# Tuning a minibinder against an IrrE-like domain

The target is an IrrE N-terminal-like domain-containing protein from Eubacteriales, and the binder has 66 residues. All structures and binding outcomes here come from computation, with nothing measured in a lab.

Target sequence: MVETEELESILTKCCIIKKYAPLPAPVLGYYNYDGDYYIILINEHIKNDTRLYRAVLAEEIGHYMTTIGDITPRRYMCDSERIMLDKKELHALRWATEFLMPTKNLIKTIRDRNVSSYEELADIFLVPEDFLMQKFNFMAKERPAWKLDDKRSLVLSSLPSIFIYEPVE

Starting design: MSIESFLSKIFKDKEEARRALARFLELEAKVRESGDPEDLEELLEFLSDLVRNSPLGNEIIRFTYD

The binder's only strand pairs with a target strand: E59, I61 and F63 make backbone hydrogen bonds to the target's I162 and I164. Alongside, the binder's third helix lays L43, L44, L47 and V51 over a patch that includes the target's V155, F163 and Y165. Each candidate mutates the baseline, the best design so far, and is compared with it.

1. The first candidate combines E59->S and I60->Q. E59 bonds through its backbone to the target's S161 and I162, while I60 rests against the target's S116, S117, Y118 and I162. The pair underperforms badly in silico, with no reliable binding pose. A polar group in place of isoleucine's hydrocarbon may be the problem, though the mutations are not separated.

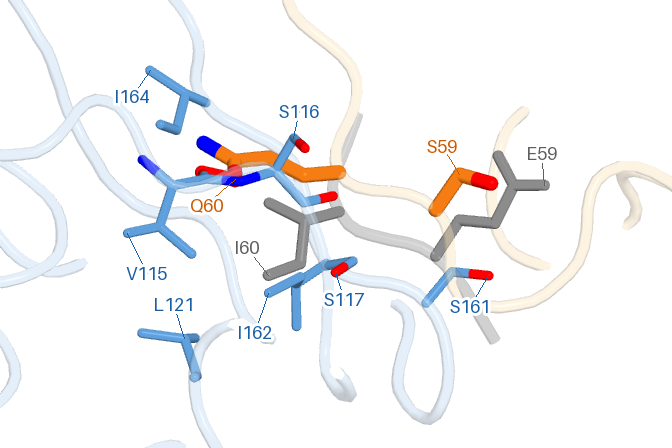
I60->Q and E59->S near the target's S116, S117, S161 and I162, with old side chains in gray, new ones in orange and target residues in blue. The close-ups each come from a single predicted structure, whose polar contacts are dashed; only those that persist from model to model count as bonds in the text.

2. I60->T changes that same isoleucine, beside the target's Y118 and I162, on its own. It too underperforms by a wide margin in silico and finds no convincing pose. Threonine keeps the branched shape but is smaller and carries a hydroxyl, which suggests the site needs nonpolar bulk.

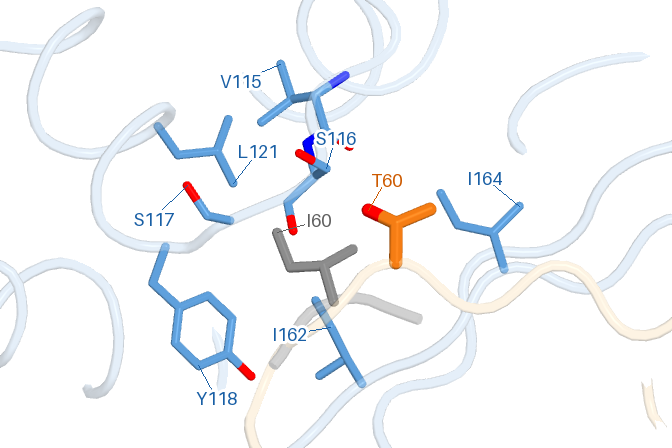
I60->T, overlaid on the baseline pose, near the target's S116, Y118 and I162.

3. F63->Y adds a hydroxyl to a ring that lies against the target's F163, at a position whose backbone pairs with the target's I164. In silico, the candidate severely underperforms, leaving the pose uncertain. There may be no room or bonding partner for a polar tip here.

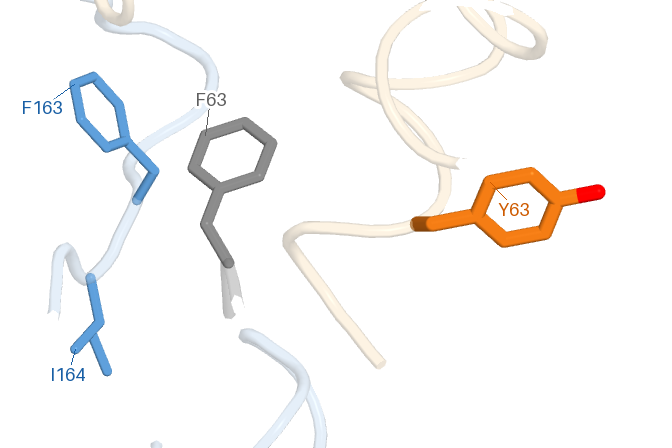
F63->Y, overlaid on the baseline pose, beside the target's F163 and I164.

4. Next come F24->S and E59->M. F24 touches the target's Y165, and E59 holds the target's S161 and I162 through its backbone. Performance in silico is about level, so the baseline stays. S24 makes no steady contact, and the binder's L47 also loses Y165. M59 keeps the backbone bonds, which plausibly do not need glutamate's charge.

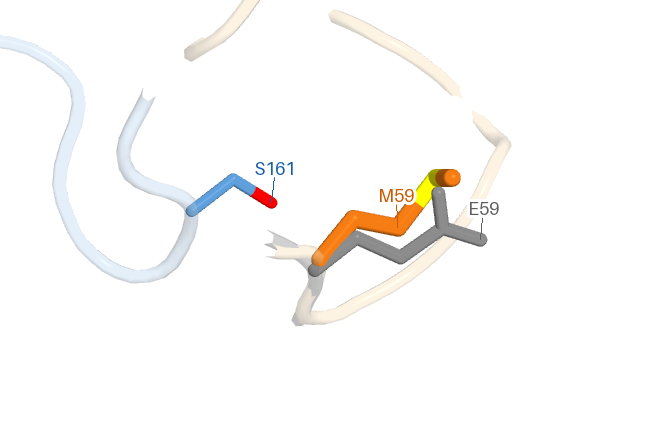
E59->M next to the target's S161.

5. This candidate pairs V51->I with Y65->F. V51 sits against the target's S158, S161 and F163, and Y65 against its V168. Together they underperform in silico. F65 still reaches V168, but I51 loses S161, and the binder's N58 slips off the target's P160. The larger residue at 51 may nudge the binder away from this loop, though the hydroxyl lost at 65 could also matter.

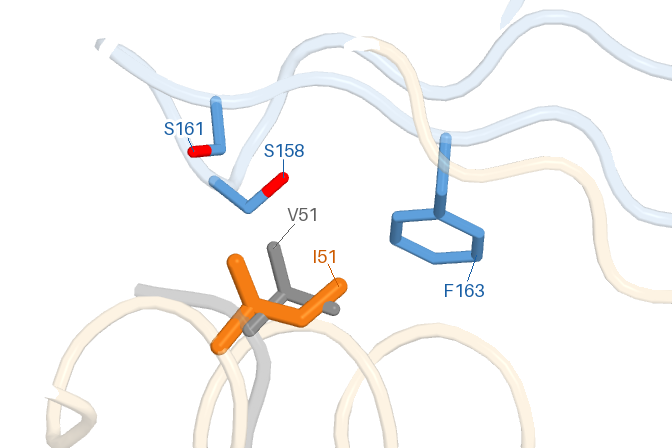
V51->I among the target's S158, S161 and F163.

6. S48->E replaces a serine that touches and hydrogen-bonds to the target's S157, while E59->Q alters the strand residue bonded to the target's S161 and I162. The candidate heavily underperforms in silico, and no dependable pose emerges. Since position 59 accepted methionine, a long, charged side chain crowding position 48 is the likelier cause.

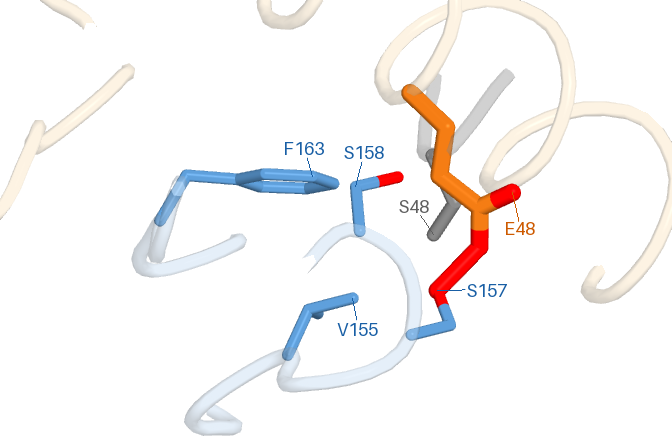
S48->E near the target's V155, S157 and F163.

7. K12->S shortens a binder loop residue that has no steady contact with the target. The in silico result is essentially unchanged, and lysine stays. S12 is also out of contact, which fits. Elsewhere, the binder's R62 gains a hydrogen bond to the target's N114, while its N58 loses the target's P160.

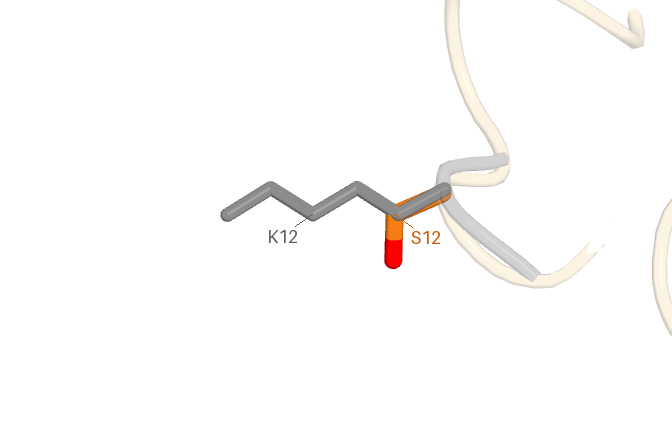
K12->S, with no target residue close enough to be drawn.

8. L47->Y comes with R62->M. L47 lies on the target's F163 and Y165. R62 bonds to the backbone of the target's I110 and V115, touches N114 and I164, and sits near the target's like-charged R152. This combination underperforms sharply in silico, without a trustworthy pose. Tyrosine may be too large and polar for leucine's spot, and arginine's bonds are removed too.

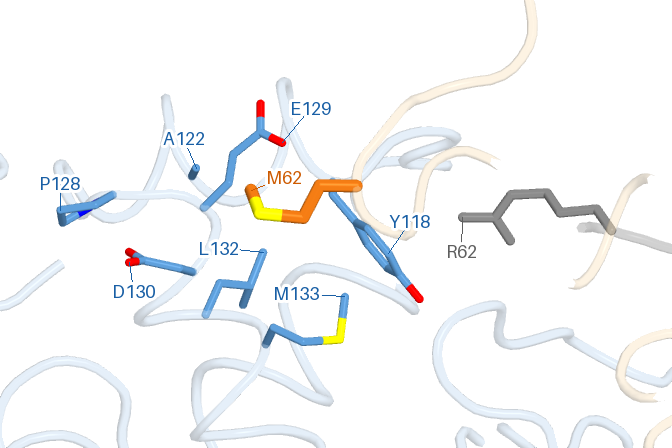
R62->M, overlaid on the baseline pose, with target residues including Y118, E129 and M133.

9. G57->F changes a loop glycine whose backbone bonds to the target's S161, and F63->N replaces the ring against the target's F163. The in silico verdict is a large underperformance, with no settled pose. Either could be responsible: glycine allows turns that other residues resist, and asparagine is a poor partner for an aromatic surface.

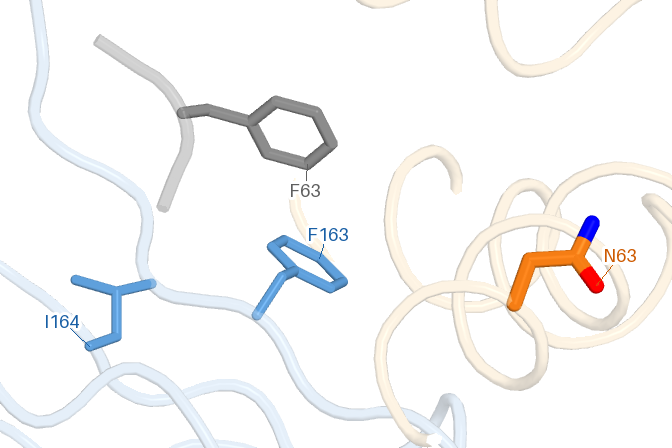
F63->N, overlaid on the baseline pose, near the target's F163 and I164.

10. Here R62->M is joined by V51->M. R62 bonds to the target's I110 and V115, and V51 contacts the target's S158, S161 and F163. The candidate underperforms in silico. M51 retains only F163 and M62 only I164, while the binder's I61 loses F163 and the bond to S161 shifts from the binder's E59 to L56. Extra bulk at 51 may again disturb the fit, although its effect is not isolated.

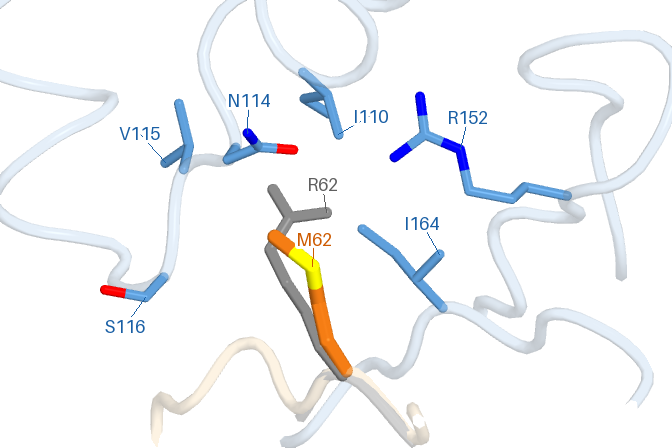
R62->M near the target's I110, V115, R152 and I164.

11. L47->R and S48->T alter helix neighbors, the first resting on the target's F163 and Y165, the second bonded to its S157. They drastically underperform in silico and yield no credible pose. Burying a charge against aromatic rings is probably costly, and threonine's branch may add crowding.

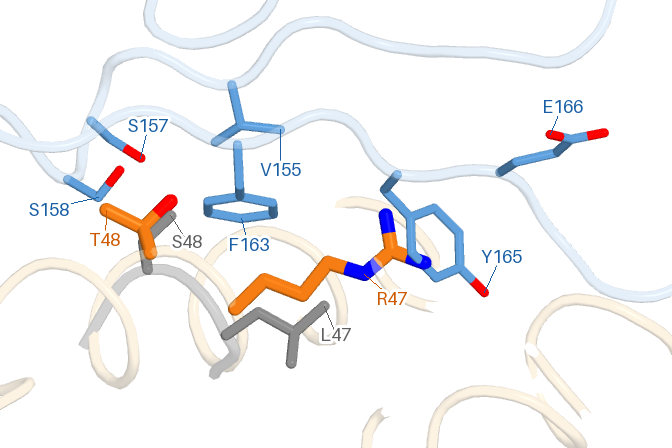
S48->T and L47->R, overlaid on the baseline pose, near the target's S157, F163 and Y165.

12. F63->L swaps the ring against the target's F163 for a smaller, aliphatic side chain. It outperforms in silico and becomes the baseline. L63 keeps F163 and the backbone pairing with I164, and both L63 and the binder's Y65 now pair with the target's E166. The binder's E59 loses its bond to the target's S161, and R62 its bond to I110. Leucine probably lets the strands zip further while staying nonpolar, unlike tyrosine or asparagine.

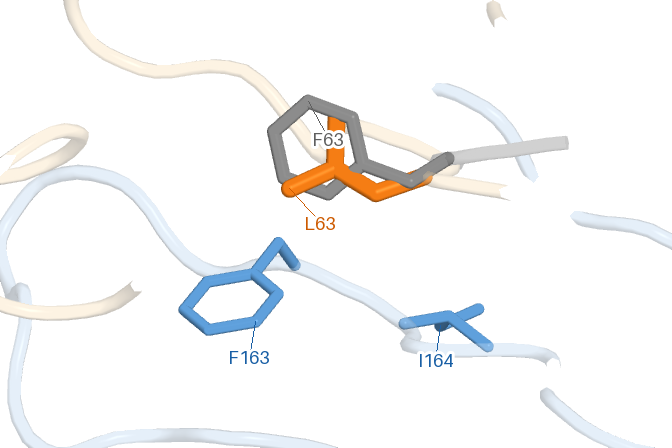
F63->L beside the target's F163 and I164.

13. S48->A removes the hydroxyl bonded to the target's S157, and L56->F enlarges a loop residue that only grazes the target's S161. In silico the pair outperforms the baseline, and both are carried forward. A48 nestles against S157 and the target's F163, while F56 makes a backbone bond to S161. A small nonpolar residue may suit position 48 better than glutamate or threonine, but the credit cannot be divided.

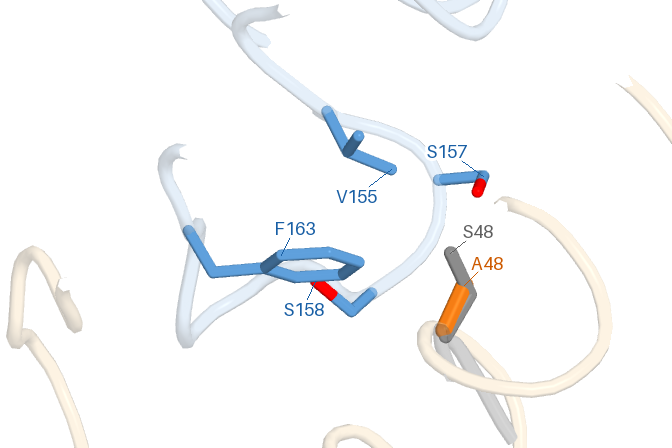
S48->A near the target's V155, S157 and F163.

14. L21->Y changes a residue with no steady target contact. It comes with R62->Y, where arginine touches the target's N114 and bonds to V115 near the target's R152. This candidate outperforms in silico, making it the new baseline. Y21 stays out of contact, and Y62 lies on the target's I164. The binder's I3, L44 and N58 gain contacts with the target's Y165, S153 and S161 respectively, while I60 loses the target's L121 and I164. Relief of charge repulsion may help, but methionine removed that charge too, so the ring or the accompanying mutations probably matter.

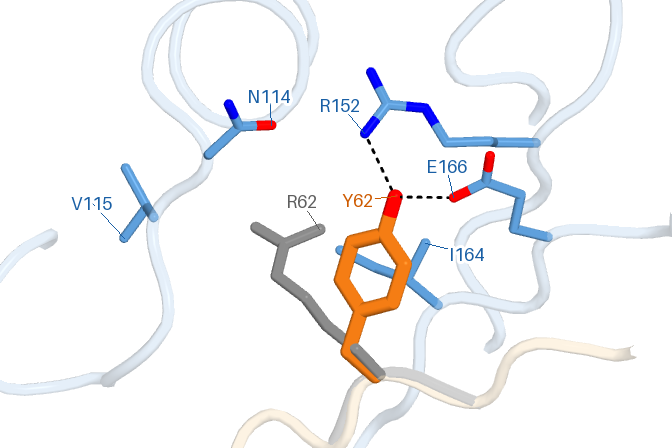
R62->Y near the target's N114, R152 and I164.

15. V51->E puts an acid where valine meets the target's S158 and F163. Alone, it underperforms dramatically in silico, with no reliable pose. A carboxylate here would likely be shielded from water with no charge to balance it, and, like isoleucine and methionine, glutamate is larger than valine.

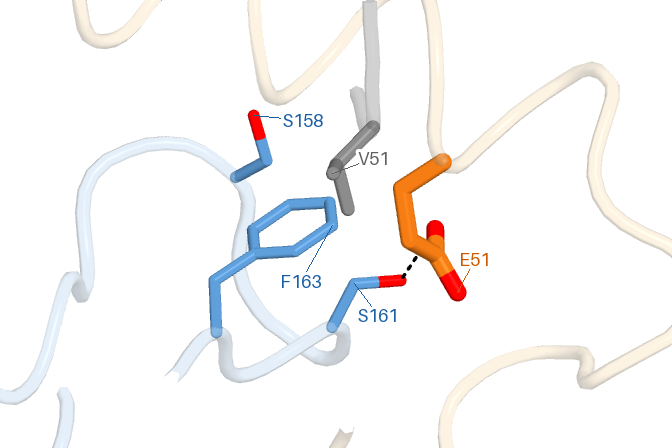
V51->E among the target's S158, S161 and F163.

16. I60->L and I61->M are neighbors on the strand. I60 contacts the target's S116, S117, Y118 and I162, while I61 touches its F163 and pairs with I162 and I164. The candidate roughly ties in silico and is not adopted. L60 gives up only S116 and M61 keeps its contacts, with small shifts elsewhere. Both sites seem to accept another hydrophobic side chain of similar size.

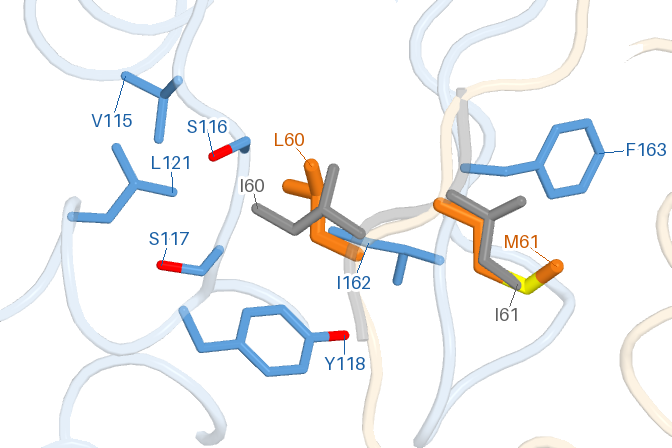
I60->L and I61->M near the target's Y118, I162 and F163.

17. R52->S removes a side chain bonded to the backbone of the target's S157, and I60->S shrinks the residue against the target's Y118 and I162. The result is a steep underperformance in silico. S52 only brushes the target's S157 and S158. S60 forms new hydrogen bonds to the target's S116 and S117 but loses Y118. Those bonds apparently cannot make up for the lost packing and arginine bond.

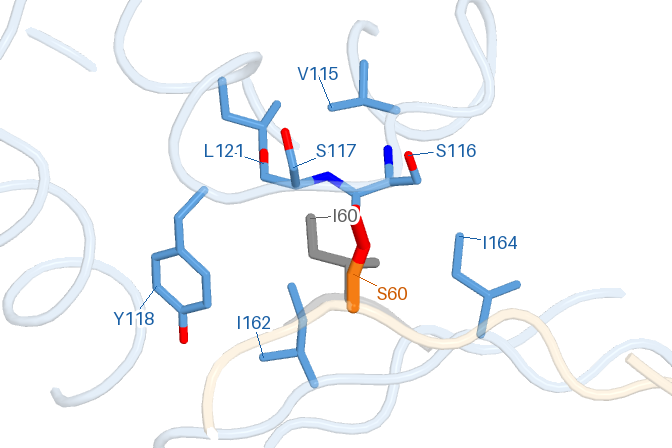
I60->S near the target's S116, S117, Y118 and I162.

The best design is candidate 14, carrying L21->Y, S48->A, L56->F, R62->Y and F63->L. It far outperforms the starting design in silico, with a confidently predicted interface.

Final design: MSIESFLSKIFKDKEEARRAYARFLELEAKVRESGDPEDLEELLEFLADLVRNSPFGNEIIYLTYD

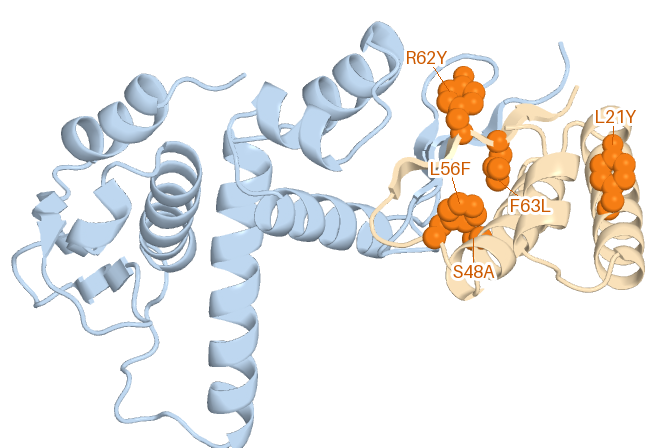
The final complex, with the target in pale blue, the binder in pale orange and the mutated side chains as orange spheres.

For this target, the predictions favor a binder strand that pairs along the target's I162, I164 and E166, backed by a helix covering its F163 and Y165. On the strand, binder position 60 wants isoleucine or leucine against the target's Y118 and I162, and 61 takes isoleucine or methionine. Position 63 does best with leucine. Tyrosine at 62 is favored, though only tested with another mutation, while 59 works through its backbone and tolerates methionine.

On the helix, the predictions favor leucine at 47, a small residue such as alanine at 48 and valine at 51, with R52 still bonding to the target's S157. They argue against polar side chains at 60 and 63, charge at 51 and, less directly, charge or extra bulk at 47 and 48 and anything larger than valine at 51.